# Mutating an antibody Fv against the regulator YybR

The target was the putative HTH-type transcriptional regulator YybR from Methanobrevibacter.

Target sequence: MNNDKKAGKCPMELAMELISRKWVIQILRDMFFRKKRFNEFKDGKSNLSNKVLSNCLKEMEENGLISRNSDENNQSIDYTLTDKGKKLNKVIYELAMFTLTTDLGNDFYDDETKIELENIFKNTLINNY

Starting Fv, numbered sequentially along each chain: VH: QVQLVQSGAEVKKPGASVKVSCKASGYGLVFLHIHWVRQAPGQGLEWMGYISFSLGITKYAQNFQDRVTMTRDTSISTAYMELSRLRSDDTAVYYCARGDMLSENFFAMDYWGQGTTVTVSS VL: DIVMSQSPSSLSASVGDRVTITCKSSQSLLDSRINKNDLAWYQQKPGKSPKLLIYWADGRESGVPDRFSGSGSGTDFTLTISSLQPEDFATYYCQQFYSLYTFGQGTKLEIK

In silico complex, binder last:
């Protein structure tokens, strides 16, 4: 791999190489919301197989977004955000706000649910971060 | 790994009230709606209402509106359902169940408590 | 209020059989904004809590075997079990979430 710095590539292309795969953004969201176990990431995701999730987590670790941690006493494996992965907090927040402030969310959610979602995402990703 | 653990069985007389608790565990509990669903002996499932952990917003089924109160205590991750003016036909198993606001299946109840038997008899 | 009616109330079947259970709502459950039907299916074994099988009428919950499938739209919905296993003998409930929540009366599936 060539380590020479480049000047001619859009920053969006570099970011998309890390986050454009299916499930990556949803797993990052889950980790900001304190999920850390393999089965917790599977919860509520239709058609997410064990093999696909395992491959996704491996790629996220290789890309430096998450860390895989073992507990030898009970042989559990936890996944946590790295400092690099944590820098995506506002990206996830703005994706949620796009839905909640456009016709996607305005026509789908009742007002009480929109307020609940706005508060949860803002407090978790912005105010408490 | 969300778990919902409910309080133990209750025996009550007609006219009394019962308060059933549902303790949620796991990460991200603030985004849960806790539904209450009952099942009389030999009968089907009957939705009673839900409460949100985040803001304490409640929605009740019309036929329970005047007798049910749902509350939550976020400091101990516990939701409560209180049913007043009990009648013999309130004898049932009472379940709590979760809706996960961050899930594709948000509007469905994907995890259920073990159930609490409430018996109303003279 | 949306009324949910299931058919049949009970049925007997053998391991390996294909069974269908139907659910009819008193009004359309199609949420036209997202082109999805606000219907779920649950399984309940004796003495146990209900378990979510299907949401959005045809979306299988994680960990639910491929032999379970949901179909239908509007007011008419079907749960199909393509090849019955011993663990599938249970009571099945449909549930609408279009306007609040209402369960069907249940369909009891017994071993023949």
């Amino acid at each position: 791999m060539n380590n020479d710095k480049k000047a001619g590539k859009c920053p969006m292309e570099l970011a998309m190489e890390l986050i454009s795969r299916k499930w990556v953004i949803q797993i990052l969201r889950d980790m900001f919301f304190r999920k850390k176990r393999f089965n917790e990431f599977k919860d509520g995701k239709s058609n997410l197989s064990n093999k696909v999730l395992s491959n996704c987590l491996k790629e996220m670790e290789e890309n430096g977004l998450i860390s895989r941690n073992s507990d030898e006493n009970n042989q559990s494996i936890d996944y946590t955000l790295t400092d690099k992965g944590k820098k995506l907090n506002k990206v996830i927040y703005e994706l949620a706000m796009f839905t909640l402030t456009t016709d996607l969310g305005n026509d789908f959610y009742d007002d009480e649910t929109k307020i609940e979602l706005e508060n949860i995402f803002k407090n978790t990703l912005i105010n408490n971060y | 790994q969300v778990q919902l653990v409910q309080s133990g069985a209750e025996v009550k007389k007609p006219g009394a009230s019962v308060k059933v608790s549902c303790k949620a565990s796991g990460y991200g509990l603030v985004f849960l709606h806790i539904h209450w669903v009952r099942q009389a002996p030999g009968q089907g499932l009957e939705w009673m209402g839900y409460i949100s952990f985040s803001l304490g917003i409640t929605k009740y089924a019309q036929n329970f509106q005047d007798r049910v109160t749902m509350t939550r205590d976020t400091s101990i991750s516990t939701a409560y359902m209180e049913l007043s003016r009990l009648r013999s036909d309130d004898t049932a198993v009472y379940y709590c169940a979760r809706g996960d606001m961050l899930s594709e299946n948000f509007f469905a109840m994907d995890y259920w408590g073990q159930g609490t038997t409430v018996t109303v008899s003279s | 209020d949306i009324v949910m009616s299931q058919s049949p109330s009970s049925l007997s079947a053998s391991v390996g059989d294909r069974v269908t259970i139907t659910c009819k709502s008193s009004q359309s459950l199609l949420d036209s904004r997202i082109n999805k039907n606000d219907l779920a299916w649950y399984q309940q074994k004796p003495g146990k809590s209900p378990k979510l099988l299907i949401y959005w009428a045809d979306g299988r919950e994680s960990g639910v075997p491929d032999r379970f499938s949901g179909s239908g739209s509007g007011t008419d919905f079907t749960l199909t079990i393509s090849s019955l296993q011993p663990e599938d003998f249970a009571t099945y409930y449909c549930q609408q979430f279009y306007s609040l929540y209402t369960f069907g009366q249940g369909t009891k599936l017994e071993i023949k």

All structures and outcomes described here were computed, and none was measured in a laboratory.

## Trial 1: VH F107Y

In silico, VH F107Y was not expected to alter affinity for the target. This CDR-H3 phenylalanine rested against target F108, and tyrosine did the same. The pose shifted, however. VH V30 gained contact with target F33 and I120, and VH F31 with target L117. Meanwhile, VH D100 lost its salt bridge to target K35, VH M101 left target I120, and VH L102 lost its backbone hydrogen bond to target R29. These changes may have offset one another, and the starting Fv remained the parent sequence.

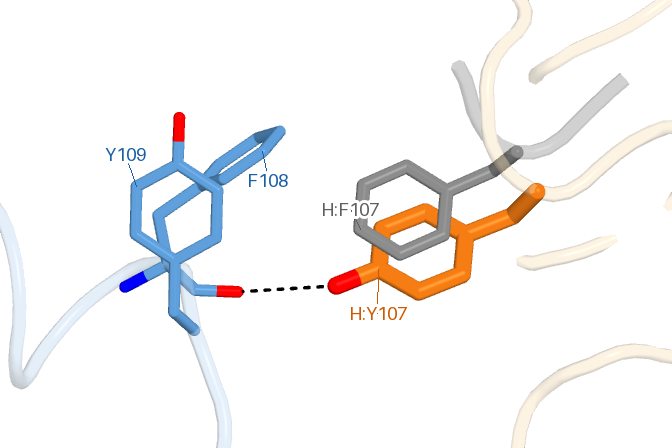
VH F107Y is shown with the old side chain in gray, the new one in orange, and target F108 and Y109 in blue. The close-ups each come from a single predicted structure, whose polar contacts are dashed; the text counts only contacts that most of the models share.

## Trial 2: VH Y27F

The VH Y27F variant was predicted to be affinity-lowering. In CDR-H1, the tyrosine had lain against target R34, K35 and E40, whereas the phenylalanine variant could not be placed reliably on the target. The two side chains differ only by a hydroxyl group, which suggested that this charged patch suited a ring with a polar tip. The tyrosine was retained.

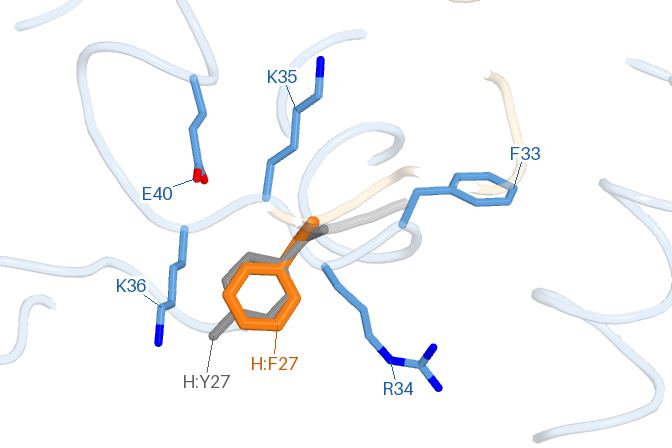
VH Y27F is shown with target F33, R34, K35, K36 and E40.

## Trial 3: VL R60L

For VL R60L, the computed verdict was neutral for binding. The CDR-L2 arginine had only grazed target S46, and leucine made no consistent contact. Elsewhere, VH F107 gained contact with target Y109. The mutated position probably lay too far toward the edge of the interface for its charge to matter, and the parent sequence was unchanged.

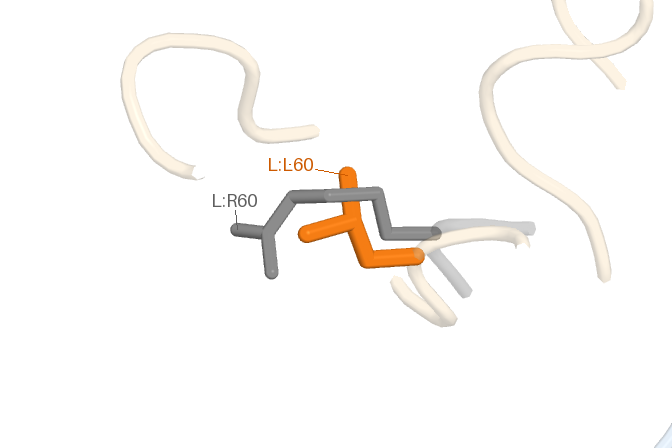
VL R60L is shown with no target residue near enough to be drawn.

## Trial 4: VH S103A

In the model, VH S103A appeared to leave the Fv no better or worse at binding the target. The CDR-H3 serine had brushed target G44, and alanine settled more closely against it. VH F31 gained contact with target I120, and VL E61 was no longer near the like-charged target D43, but VH L102 lost contact with target F121. The serine hydroxyl thus seemed dispensable, although the mutation was not carried forward.

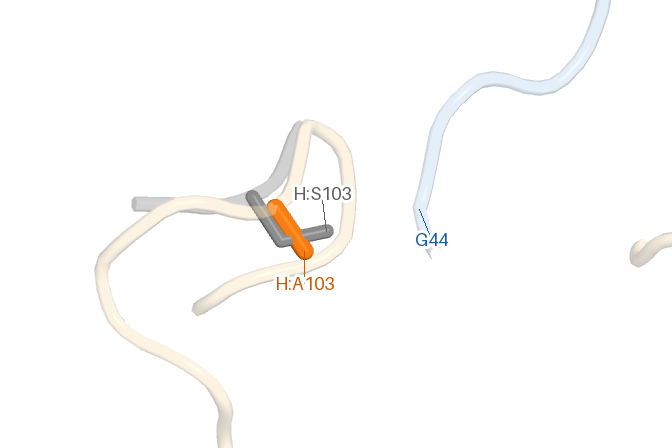
VH S103A is shown beside target G44.

## Trial 5: VH E104P

Predicted binding to the target dropped with VH E104P. The CDR-H3 glutamate had formed a backbone-to-backbone hydrogen bond with target G44, lain against target K45, and hydrogen-bonded to target S46, including its backbone. With proline, no dependable complex emerged. Proline lacks an amide hydrogen and restricts backbone geometry, so it probably could not pair with this target loop. The mutation was discarded.

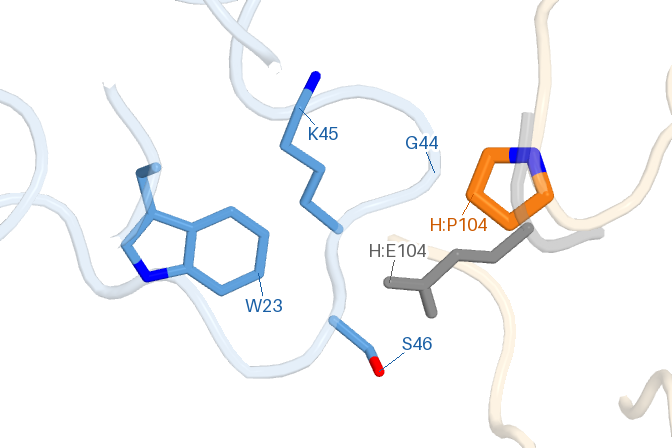
VH E104P is shown with target W23, G44, K45 and S46.

## Trial 6: VH L102Y

In silico, VH L102Y was expected to lower affinity. This CDR-H3 leucine had nestled against target F33 and F121 while its backbone hydrogen-bonded to target R29. The placement of the tyrosine variant was too uncertain for its contacts to be read. A larger, rigid side chain with a polar end may have fitted poorly beside the target's aromatic rings. Leucine stayed in the parent sequence.

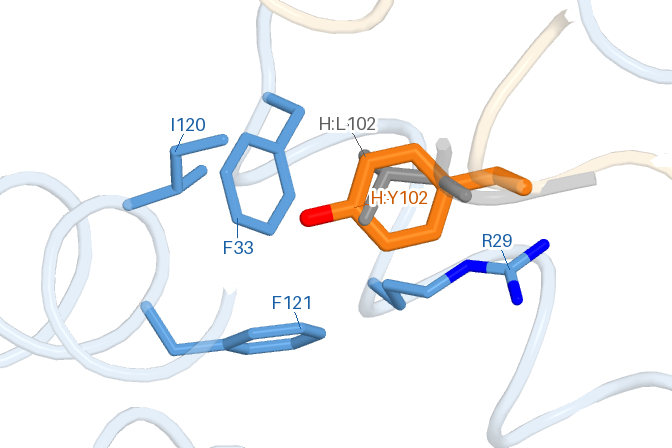
VH L102Y is shown with target R29, F33, I120 and F121.

## Trial 7: VH H33Y

The prediction classed VH H33Y as affinity-lowering. The CDR-H1 histidine had hydrogen-bonded to target E116, and the variant gave no trustworthy arrangement of the complex. Tyrosine can also donate a hydrogen bond, but its longer reach may have misplaced the donor or crowded the site. The histidine was kept.

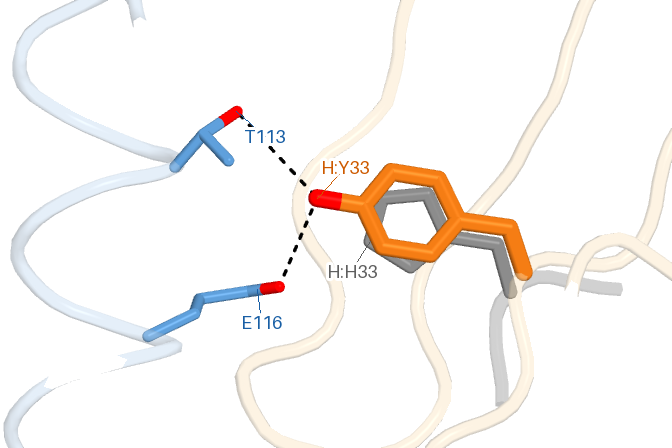
VH H33Y is shown with target T113 and E116.

## Trial 8: VH F31T

The computed verdict on VH F31T was that it stabilized binding. Both the old and the new CDR-H1 side chains rested against target F33, so that contact did not require an aromatic ring. With threonine, VH L102 also packed against target R29, and the acidic VH D110 and VL E61 no longer lay close to target D43. The smaller residue may have let the Fv settle with better packing and less repulsion. This variant became the parent sequence.

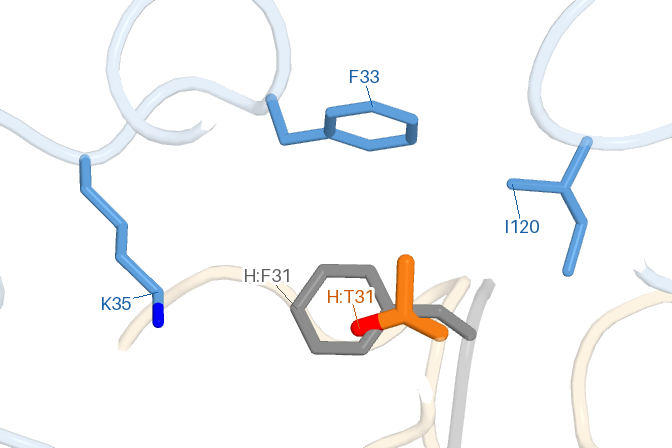
VH F31T is shown with target F33, K35 and I120.

## Trial 9: VH M101L

As modelled, VH M101L left the Fv binding about as well as the new parent sequence. The CDR-H3 methionine had spanned target E116, L117 and I120, whereas the shorter leucine reached only target E116 and L117. The salt bridge from VH D100 to target K35 and a hydrogen bond from VH Y111 to target D43 also disappeared. The contacts did not explain why these losses cost so little. Methionine was retained.

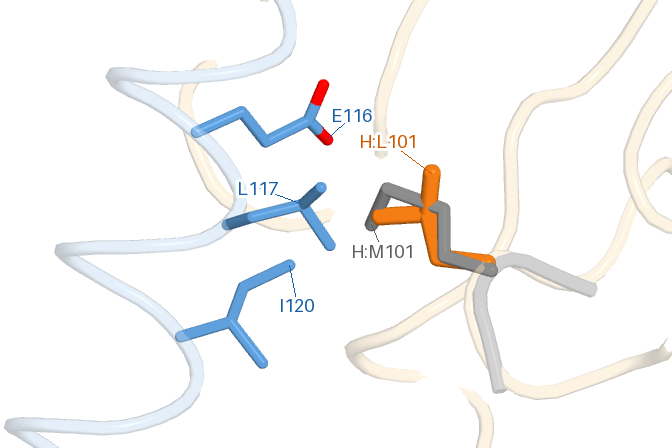
VH M101L is shown with target E116, L117 and I120.

## Trial 10: VL D31K

Given VL D31K, predicted binding rose. The CDR-L1 aspartate had made only glancing contact with target F108, whereas lysine lay against target D107. Although no salt bridge was seen, exchanging a negative charge for a positive one plausibly suited this acidic surface.

Changes elsewhere were mixed. VH Y27 gained packing against target D43, but VH D100 and VH D110 brought like charges near that residue and VH Y111 lost its hydrogen bond to it. VH I57 also left target E112. The mutation joined VH F31T in the parent sequence.

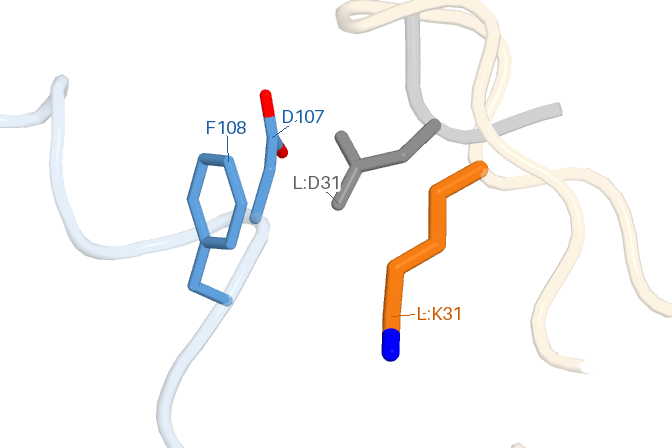
VL D31K is shown with target D107 and F108.

## Trial 11: VH E104P

In silico, VH E104P was expected to lower the affinity of the updated parent sequence as well. This time the complex could be interpreted. Proline still touched target G44, but it lacked the glutamate's backbone hydrogen bond to that residue, its packing against target K45 and its hydrogen bonds to target S46. VH M101 also lost contact with target I120. These losses supported the inference that proline disrupted pairing with the target loop, and glutamate was again kept.

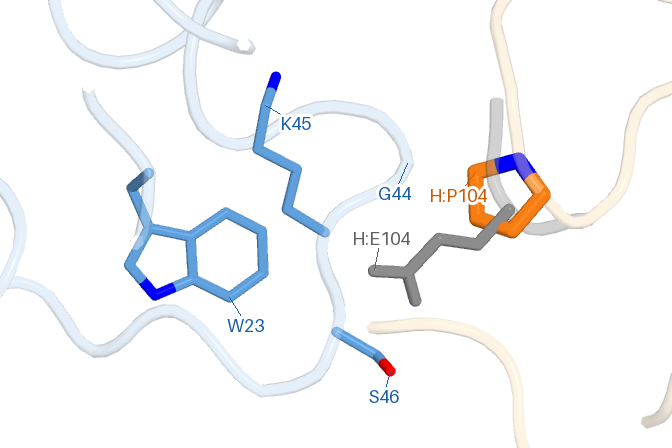
VH E104P is shown alongside target W23, G44, K45 and S46.

## Trial 12: VH I57N

The VH I57N variant was predicted to be affinity-preserving. In CDR-H2, isoleucine had leaned on target E116, and asparagine instead hydrogen-bonded to target E112. VH S54 lost its hydrogen bond to target E116, and VH Y27 its packing against target D43. The new polar contact may have roughly repaid these losses. The parent sequence stood.

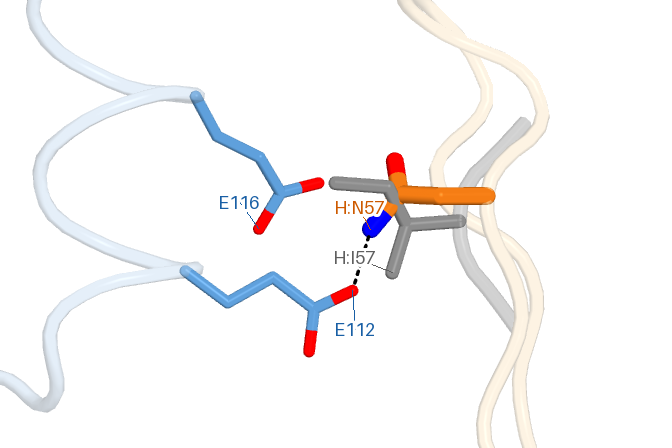
VH I57N is shown with target E112 and E116.

## Trial 13: VH I57R

For VH I57R, the modelled effect on binding was neutral. Arginine gave up the isoleucine's contact with target E116 and only skimmed target E112, while VH Y27 again lost its packing against target D43. Despite the acidic neighbours, the added charge formed no salt bridge. Since hydrophobic, polar and basic residues fared alike, the position appeared tolerant, and isoleucine remained.

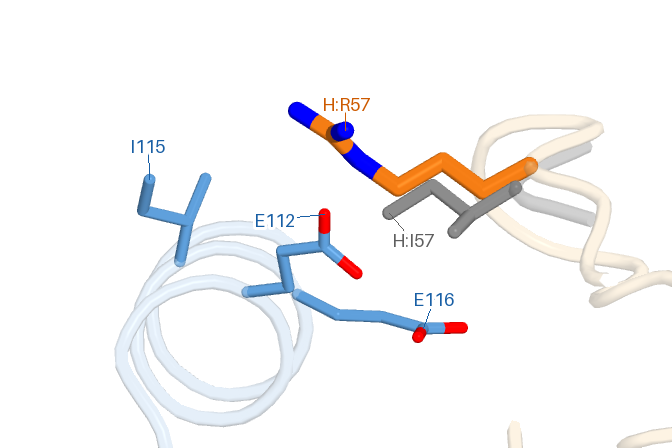
VH I57R is shown with target E112, I115 and E116.

## Trial 14: VL R33K

In the model, VL R33K seemed to make the Fv neither a stronger nor a weaker binder. Like the CDR-L1 arginine it replaced, lysine formed salt bridges with target D103 and D107 and packed against the latter. Either long, positively charged side chain apparently served this acidic patch. The mutation was not adopted.

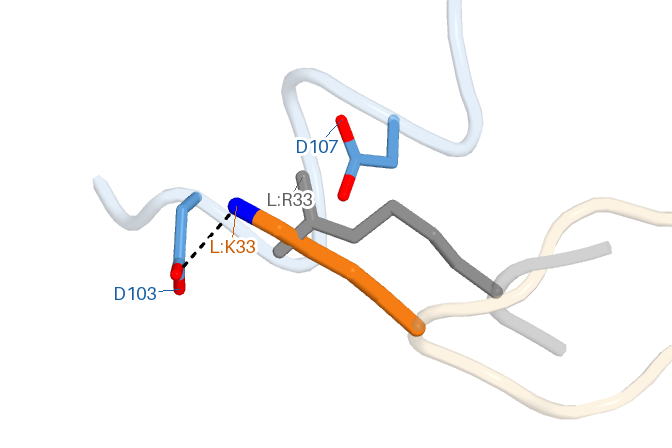
VL R33K is shown with target D103 and D107.

## Trial 15: VH S52G

Computed binding to the target rose with VH S52G. The CDR-H2 serine had hydrogen-bonded to target E116, which glycine scarcely reached. VH S54 also lost its hydrogen bond to that glutamate, and VH Y27 its packing against target D43. In exchange, VH L55 gained contact with target I115, and VH I57 with target E112. Removing the side chain may have let the loop lie closer along the target helix, outweighing the lost bonds. The mutation was carried forward.

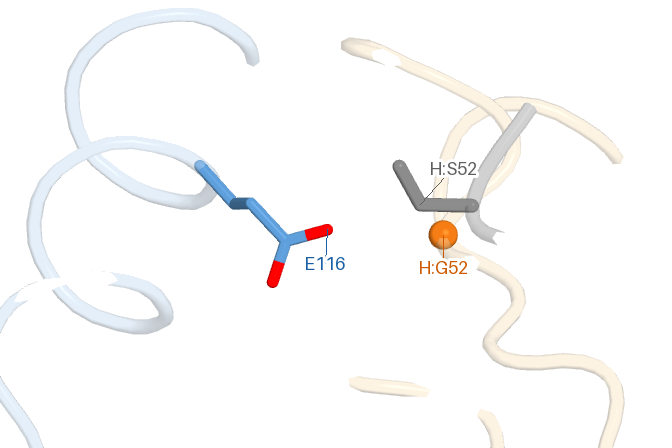
VH S52G is shown beside target E116.

## The Fv carrying VH F31T, VH S52G and VL D31K

The best design combined these three mutations. It was predicted to bind far better than the starting Fv, and its interface was modelled with confidence.

Final sequence: VH: QVQLVQSGAEVKKPGASVKVSCKASGYGLVTLHIHWVRQAPGQGLEWMGYIGFSLGITKYAQNFQDRVTMTRDTSISTAYMELSRLRSDDTAVYYCARGDMLSENFFAMDYWGQGTTVTVSS VL: DIVMSQSPSSLSASVGDRVTITCKSSQSLLKSRINKNDLAWYQQKPGKSPKLLIYWADGRESGVPDRFSGSGSGTDFTLTISSLQPEDFATYYCQQFYSLYTFGQGTKLEIK

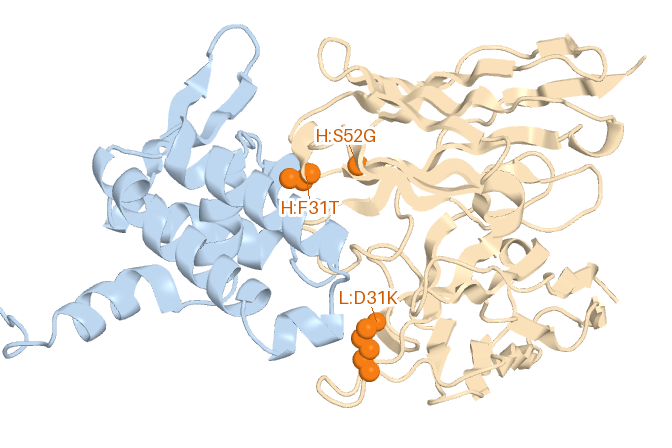
The whole final complex is shown with the target in pale blue, the Fv in pale orange, and the side chains that differ from the start as orange spheres.

## What the predictions favored against YybR

The predictions favored a hydrophobic centre built largely from CDR-H3. VH L102 met target R29, F33 and F121, while VH M101, for which leucine could substitute, covered target E116, L117 and I120. The aromatic VH F106 and VH F107, with VL I34 and VL W56, covered the region around target F108 and Y109. Smaller residues were preferred at two nearby sites: threonine over phenylalanine at VH 31, and glycine over serine at VH 52.

Around this centre, the favored design matched the target's polar groups. It kept tyrosine at VH 27 beside target K35, E40 and D43, histidine at VH 33 bonded to target E116, and a backbone at VH 104 able to pair with target G44. Basic residues faced the acidic patches, with VL K31 and either arginine or lysine at VL 33 near target D107. VH K59 formed salt bridges with target D110 and E112, and VH R98 with target D43, although neither position was varied.

The predictions argued against proline at VH 104, tyrosine at VH 33 or VH 102, loss of the hydroxyl at VH 27, and aspartate at VL 31. The substitutions tried at VH 57, VH 103, VH 107 and VL 60 were tolerated but offered no predicted gain.